A lone phenylalanine sits among the many charged and polar side chains of a largely helical site on our target, a nucleotidyltransferase from Bacillota. Facing it is a minibinder of 76 residues.

Target sequence: MRKIQYKFTNLKKAYQRLVEVANLYDGKNEIIRDSLIQRFEFTYELTHKTLQEFFKYSGITMENSFPRMIYKKAYANHLIDNDKIWINLLEDRNATSHLYSEQIANEIAHRIVTDYVEVIGKLIEKLDELI

Starting binder: DDEEAQEELLDALIESFAAELTAAIAENPNDAAAVVEVMRAFLRRLRRRHGGTPAGRAADEFVQRGIRRFSRRRRQ

Predicted starting complex, target first:
Amino acid sequence: MRKIQYKFTNLKKAYQRLVEVANLYDGKNEIIRDSLIQRFEFTYELTHKTLQEFFKYSGITMENSFPRMIYKKAYANHLIDNDKIWINLLEDRNATSHLYSEQIANEIAHRIVTDYVEVIGKLIEKLDELI
Amino acid sequence: DDEEAQEELLDALIESFAAELTAAIAENPNDAAAVVEVMRAFLRRLRRRHGGTPAGRAADEFVQRGIRRFSRRRRQ
């Protein structure tokens, strides 16, 4: 199996698990919320790695692999249609690496279920066409 | 090849952890201590089986972050 196909398969599995927890989340349960955030972190890591591998596979030159550049490049190559939401996603992902308040956890979880699940799903659909 | 094999192992370990965590939460939706104990048991097995590998060390960090996240719910 080519490296891009392996990474993309794992991204799809991680995304499915994220959606499962998102469907369980009632907006209040702290244990489900923290599971949602954990799965979001893993799904993000696989999204980042899959995009890096996709650009390499496609011959698209990247001067660096910094996360902001990757999503700007994805926008320029029509893989995503709103790079601002992905920049917000990156900022929230970085926030999850530290201890944070209950309010911040609730806000991040809300954005995961209302925004990030959708935009990751759209990216996966686009990558399905191209991989 | 060793790097690719380690990446595959890491992905498998994280997927296994996610599955056990999901099951623990389904069985204990309001008991963070029970969920934390499932994660600690996973961490012990992880260290026994893979503790000396790059994938094992990376998975260890991910699992520990989860344990810290859930444990803060039990503090008074």
């Amino acid at each position: 199996m080519r490296k891009i196909q392996y990474k993309f398969t794992n991204l799809k599995k991680a995304y499915q698990r994220l959606v499962e927890v998102a469907n369980l989340y009632d907006g209040k349960n702290e244990i489900i919320r923290d599971s949602l955030i954990q799965r979001f972190e893993f799904t993000y890591e696989l999204t980042h790695k899959t995009l890096q591998e996709f650009f390499k596979y496609s011959g698209i030159t990247m001067e660096n692999s910094f996360p902001r550049m990757i999503y700007k490049k994805a926008y320029a190559n029509h893989l995503i249609d709103n790079d601002k939401i992905w920049i917000n996603l990156l900022e929230d992902r970085n926030a999850t690496s530290h201890l944070y308040s209950e309010q911040i956890a609730n806000e991040i979880a809300h954005r995961i279920v209302t925004d990030y699940v959708e935009v990751i799903g759209k990216l996966i659909e686009k990558l399905d066409e191209l991989i | 090849d060793d790097e690719e094999a380690q990446e595959e192992l890491l992905d498998a370990l994280i997927e296994s952890f996610a599955a056990e965590l999901t099951a623990a939460i389904a069985e204990n939706p309001n008991d963070a201590a029970a969920v934390v104990e499932v994660m600690r048991a996973f961490l012990r097995r992880l260290r026994r089986r893979h503790g000396g590998t790059p994938a094992g060390r990376a998975a260890d960090e991910f699992v520990q972050r989860g344990i810290r996240r859930f444990s803060r719910r039990r503090r008074q």

That phenylalanine is the target's Phe42. Each design below makes one mutation in the incumbent, the best binder so far, and is compared with it. All structures and effects come from computation, and none is measured by experiment.

## Design 1: Glu8

How does changing glutamate 8 to phenylalanine, in helix 1, affect the starting binder?

Prediction: The variant probably matches it.

Glu8 rests against the target's Tyr6 and makes a backbone hydrogen bond with it. Phenylalanine keeps the packing and loses the bond, with no evident net benefit from its ring.

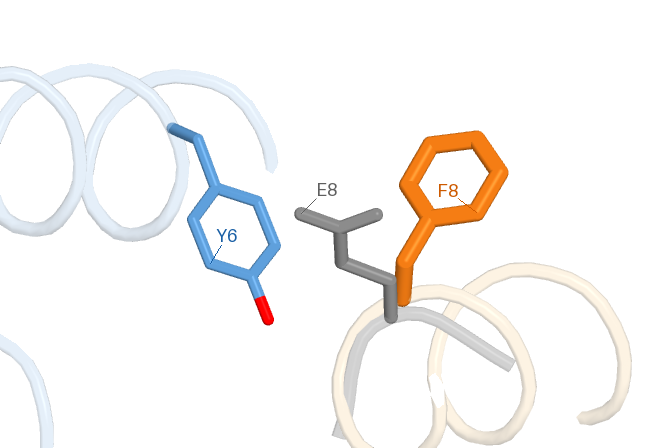
Glutamate 8 (gray, the old side chain) to phenylalanine (orange, the new), with the target's Tyr6 (blue). The close-ups each come from a single predicted structure, whose polar contacts are dashed; only those that persist from model to model count as bonds in the text.

## Design 2: Asn30

What does mutating the loop residue asparagine 30 to leucine do to affinity?

Prediction: It leaves affinity about where it is.

Both side chains only graze the target's Asn29 and Ile31, so leucine presumably buries too little surface to matter.

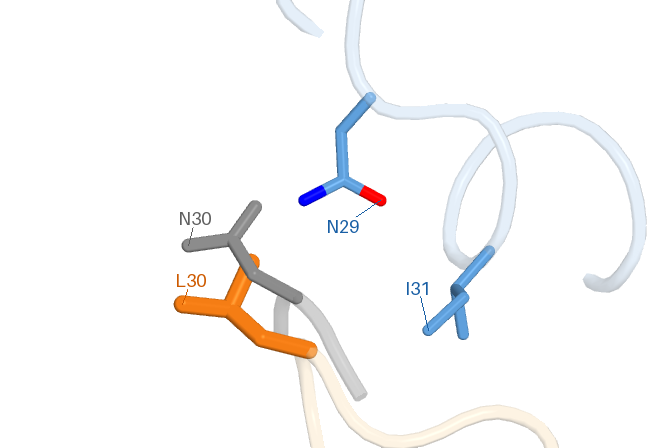
Asparagine 30 to leucine, beside the target's Asn29 and Ile31.

## Design 3: Glu8

Does changing glutamate 8 to alanine make binding tighter or looser?

Prediction: Neither; it should bind about as well.

Even alanine lies against the target's Tyr6, though the backbone hydrogen bond goes. Elsewhere, binder Phe17 meets target Gln38, and binder Arg73 shifts its packing from target Glu30 to Asp34. With three such different residues faring alike, position 8 looks permissive.

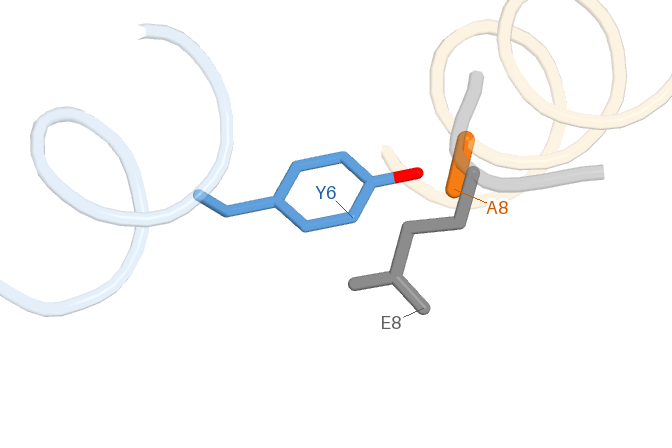
Glutamate 8 to alanine, with the target's Tyr6.

## Design 4: Arg65

Change arginine 65 to proline in helix 3: which binds more tightly, variant or incumbent?

Prediction: The incumbent does.

Arg65 forms a salt bridge with the target's Glu41, despite the like charge of target Arg93 nearby. The variant cannot be placed reliably on the target. Proline removes the charge and tends to disrupt helices, and either could explain the loss.

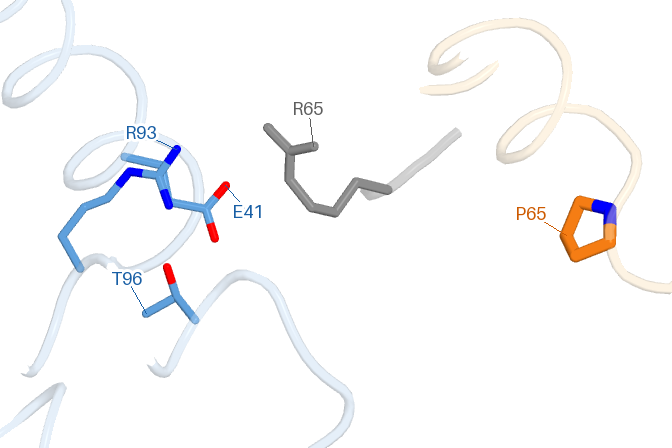
Arginine 65 to proline, laid onto the incumbent's pose, with the target's Glu41, Arg93 and Thr96.

## Design 5: Glu3

How does the binder fare with glutamate 3 to aspartate?

Prediction: It probably performs like the incumbent.

Neither acid, here at the beginning of helix 1, keeps a lasting contact with the target, so shortening the side chain seems to put little at stake.

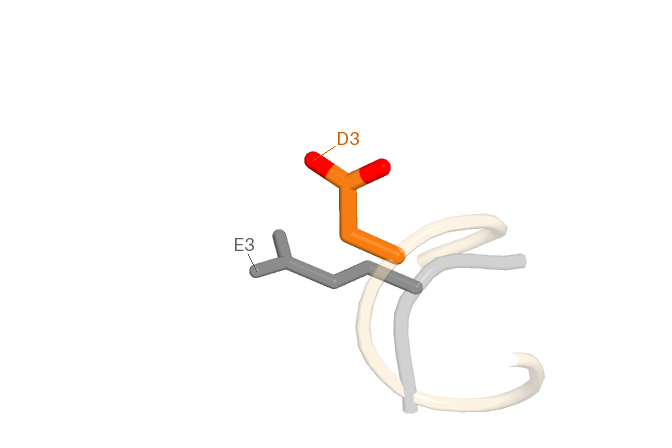
Glutamate 3 to aspartate, with no target residue near enough to draw.

## Design 6: Phe62

What happens to affinity when we change phenylalanine 62 to serine?

Prediction: It is expected to fall.

From helix 3, Phe62 presses against the target's Gln38 and Phe42 and makes a backbone hydrogen bond to Gln38. The serine variant has no dependable pose to inspect, but a small polar side chain is unlikely to replace the ring's broad nonpolar surface.

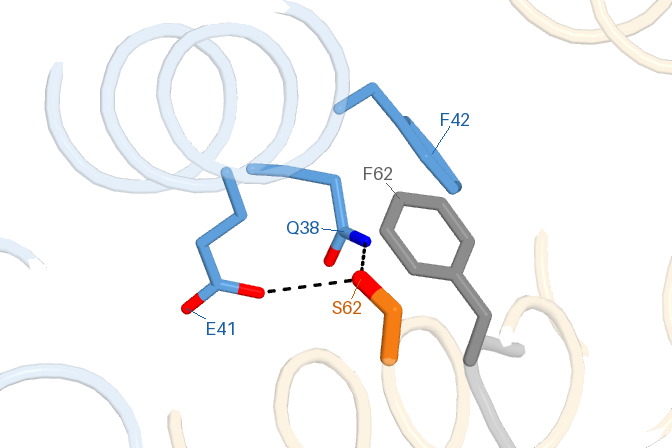
Phenylalanine 62 to serine, with the target's Gln38, Glu41 and Phe42.

## Design 7: Glu15

Would you expect glutamate 15 to phenylalanine, in helix 1, to tighten or loosen binding?

Prediction: The modelled binding is far tighter, and this design becomes the incumbent.

Glu15 lies against the target's Arg17 and forms a salt bridge with it. Phenylalanine gives that up and settles among the target's Asn10, Lys13, Ala14 and Phe42, while binder Arg72 gains packing against target Tyr100. An exposed salt bridge competes with water and is often worth little. The ring probably earns more by covering Ala14, Phe42 and the hydrocarbon parts of their polar neighbours.

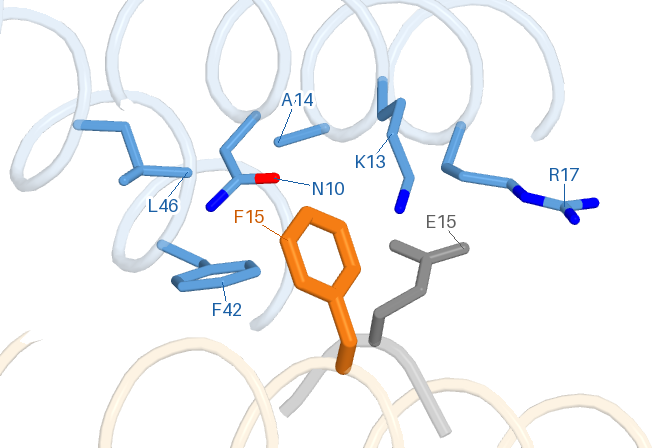
Glutamate 15 to phenylalanine, with the target's Asn10, Lys13, Ala14, Arg17, Phe42 and Leu46.

## Design 8: Gly66

Which holds the target better, the new incumbent or its glycine 66 to alanine variant?

Prediction: The incumbent should.

Either residue, in helix 3, only brushes the target's Gln38. With alanine, however, binder Phe62 and Arg69 lose their hydrogen bonds to Gln38, and binder Asp11 loses a salt bridge to target Lys49. Alanine usually suits a helix better than glycine, but here its methyl group may disturb the close fit around Gln38.

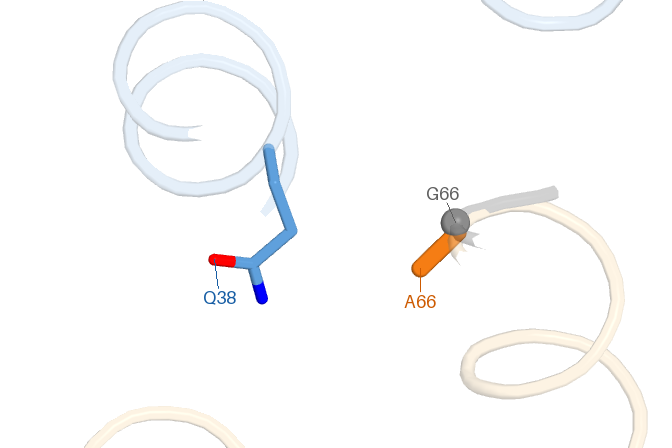
Glycine 66 to alanine, beside the target's Gln38.

## Design 9: Glu4

How does glutamate 4 to aspartate, early in helix 1, compare with the incumbent?

Prediction: It probably outperforms it, and is carried forward alongside Phe15.

Glu4 hardly engages the target's Lys3, whereas aspartate forms a salt bridge with it. The charge is unchanged, so the shorter side chain presumably positions it better. Binder Asp11 loses its bridge to target Lys49 here too, which suggests that this pairing is dispensable.

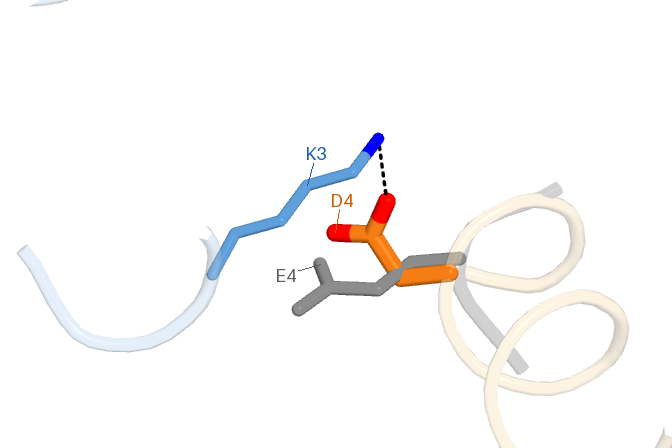
Glutamate 4 to aspartate, with the target's Lys3.

## Design 10: Asn28

What does the loop mutation asparagine 28 to phenylalanine do to affinity?

Prediction: Computed affinity stays about the same.

Like asparagine, the ring makes only glancing contact with the target's Ile31. Nonpolar bulk seems to offer little without a surface to settle on.

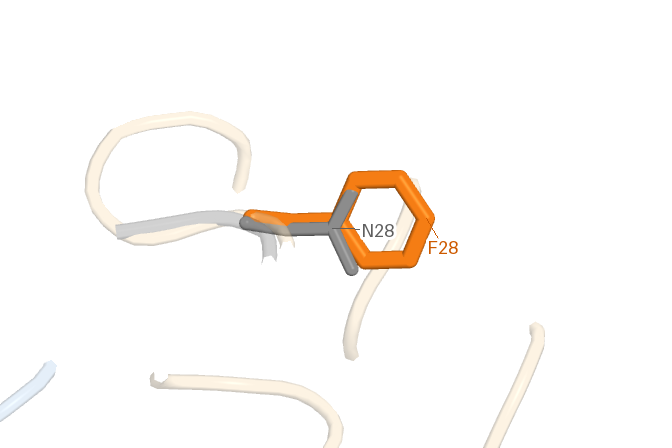
Asparagine 28 to phenylalanine, with no target residue close enough to show.

## Design 11: Ala18

Is the target held more tightly or more loosely after changing alanine 18 to leucine?

Prediction: More tightly, so Leu18 joins Asp4 and Phe15 in the incumbent.

Ala18, in helix 1, offers a backbone hydrogen bond to the target's Arg39. Leucine keeps it and adds packing against the target's Arg39 and Phe42. One helical turn from binder Phe15, it probably fills space that alanine leaves open and extends the same nonpolar patch.

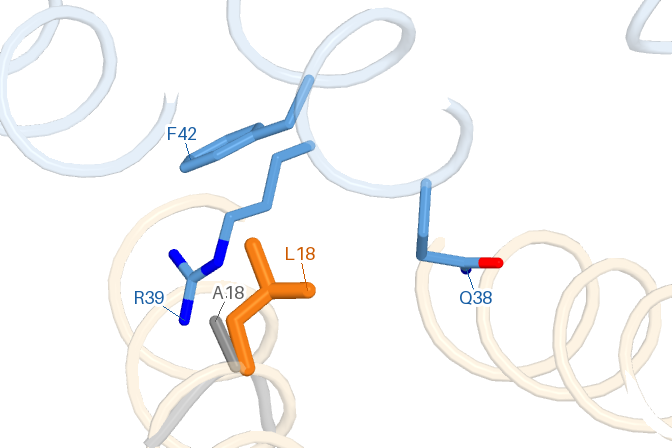
Alanine 18 to leucine, with the target's Gln38, Arg39 and Phe42.

## Design 12: Glu7

Compare glutamate 7 to aspartate, in helix 1, with the incumbent: which binds more tightly?

Prediction: Neither; they look equivalent.

Glu7 forms salt bridges with the target's Lys3 and Lys7, while aspartate pairs with its Lys7 and Lys49. Exchanging one lysine partner for another appears to be an even trade.

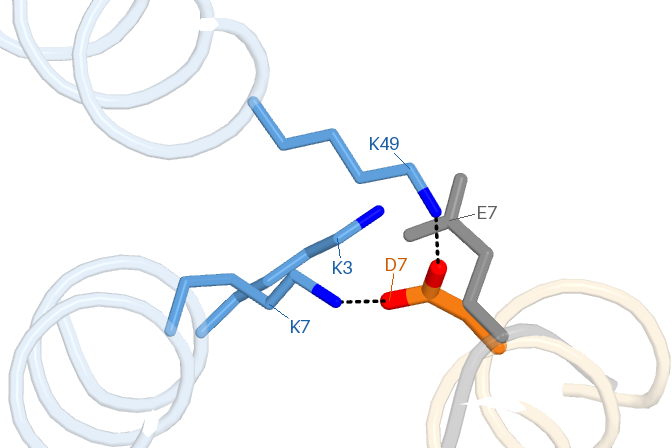
Glutamate 7 to aspartate, among the target's Lys3, Lys7 and Lys49.

## Design 13: Thr22

How would you rate threonine 22 to aspartate, further along helix 1?

Prediction: It probably matches the incumbent.

Threonine's hydrogen bond to the target's Arg39 gives way to salt bridges with target Arg17 and Arg39. The cost of drawing water away from these charges may cancel their attraction.

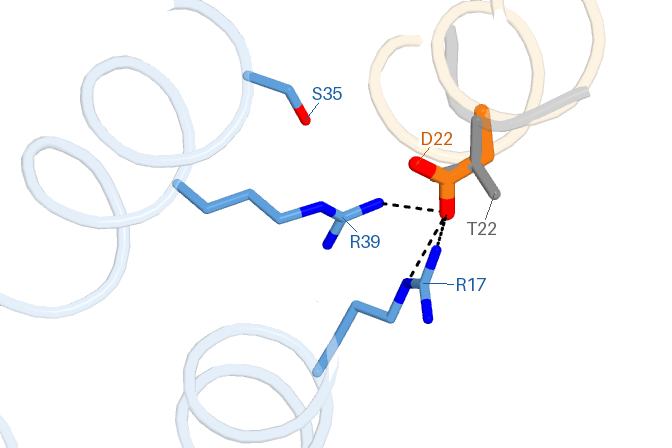
Threonine 22 to aspartate, with the target's Arg17, Ser35 and Arg39.

## Design 14: Phe15

What becomes of affinity if we change phenylalanine 15 to methionine?

Prediction: It is expected to hold steady, and Phe15 stays.

Methionine keeps the ring's contacts with the target's Asn10 and Phe42 but drops those with Lys13 and Ala14, while binder Leu18 gains contact with target Gln38. Nonpolar coverage near Phe42 therefore seems more important here than aromaticity.

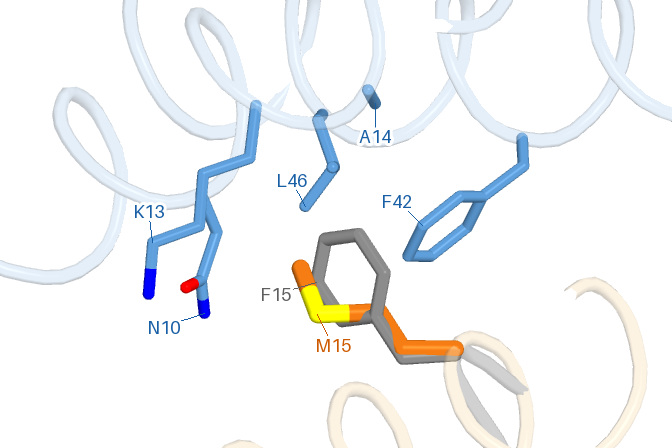
Phenylalanine 15 to methionine, with the target's Asn10, Lys13, Ala14, Phe42 and Leu46.

## Design 15: Arg72

Does arginine 72 to glutamate, a charge reversal in helix 3, strengthen or weaken binding?

Prediction: Neither; it should bind about as well.

Arg72 forms salt bridges with the target's Asp34 and Glu102 and leans on its loop residues Leu99 and Tyr100. Glutamate merely skims Leu99. Relief from repulsion by target Arg33 may compensate, but the contacts do not fully explain the tie.

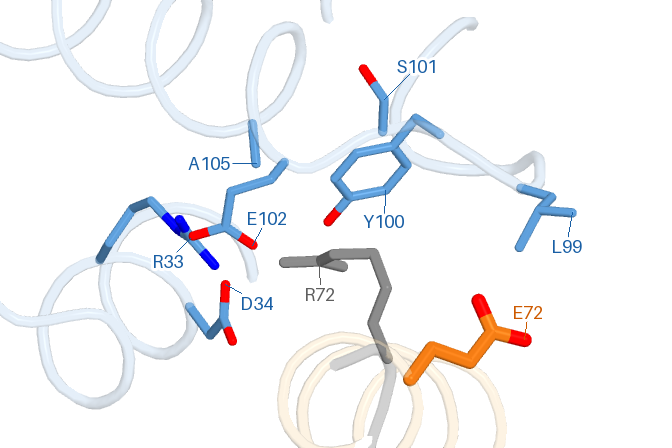
Arginine 72 to glutamate, with target residues including Arg33, Asp34, Leu99, Tyr100 and Glu102.

## Design 16: Phe62

Set phenylalanine 62 to arginine against the incumbent: which is the tighter binder?

Prediction: The incumbent, by a wide computed margin.

Arginine retains the backbone hydrogen bond to target Gln38 and contact with target Phe42, and adds packing and a salt bridge with target Glu45. Yet it stops packing against Gln38 and brings positive charge near target Arg93.

Elsewhere, binder Phe15, Phe17 and Ile25 lose their packing against target Phe42, Gln38 and Ile31, respectively, while new contacts form with target Ser35 and Asn29. A charge in this nonpolar cluster probably unsettles the wider interface.

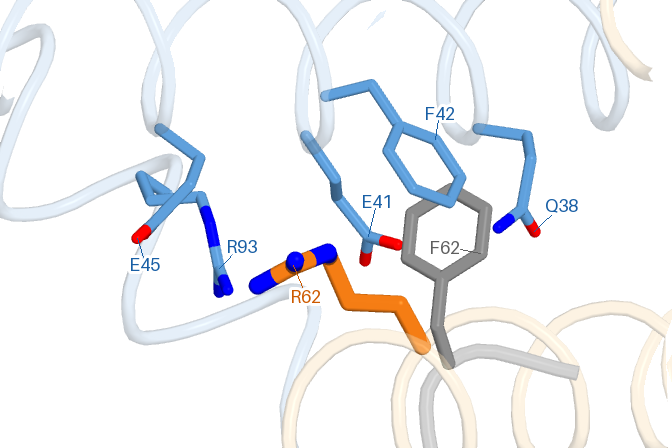
Phenylalanine 62 to arginine, with the target's Gln38, Glu41, Phe42, Glu45 and Arg93.

## Design 17: Leu18

How does leucine 18 to methionine measure up?

Prediction: It probably equals the incumbent, which keeps Leu18.

Methionine preserves the packing and backbone hydrogen bond with the target's Arg39, and touches target Gln38 in place of Phe42. Either larger nonpolar side chain seems able to use this space.

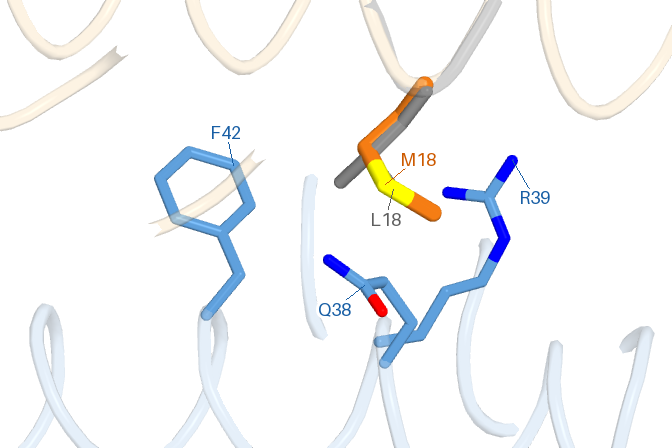
Leucine 18 to methionine, with the target's Gln38, Arg39 and Phe42.

## What this target wants

The best design overall is design 11, which combines glutamate 4 to aspartate, glutamate 15 to phenylalanine and alanine 18 to leucine. It is predicted to bind far better than the start, with a confidently modelled interface.

Final binder: DDEDAQEELLDALIFSFLAELTAAIAENPNDAAAVVEVMRAFLRRLRRRHGGTPAGRAADEFVQRGIRRFSRRRRQ

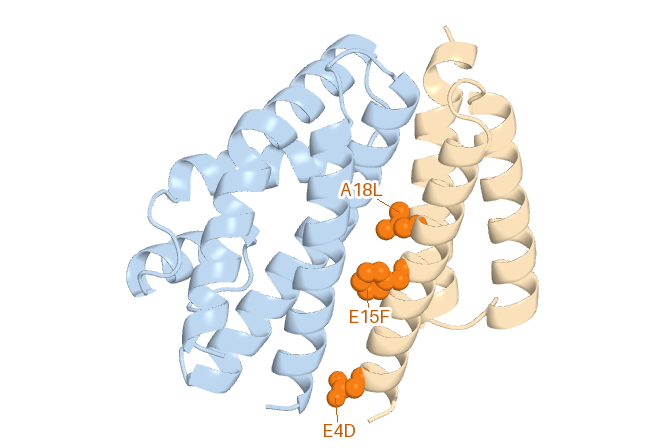
The final complex, with the target pale blue, the binder pale orange and the side chains that differ from the start as orange spheres.

Above all, the predictions favor nonpolar packing around the target's Phe42, supplied by binder Ile14, Phe15, Leu18 and Phe62. Methionine serves about as well at 15 or 18, while position 62 prefers phenylalanine to serine and especially to arginine.

In helix 3, they favor keeping Gly66 beside target Gln38, where binder Phe62 and Arg69 make hydrogen bonds, and Arg65 opposite target Glu41, although only proline is compared with it. Early in helix 1, acids complement the target's lysines, with aspartate preferred at 4 and either acid accepted at 7. Binder Ile25, Ala32 and Phe70 cover target Ile31, but their alternatives are untested, as are those of binder Ile14 and Arg69.

The mutations tried at binder positions 3, 8, 22, 28, 30 and 72 make little predicted difference, even where salt bridges come or go. The predictions argue against proline at 65, added bulk at 66, and trading the ring at 62 for a polar or charged side chain.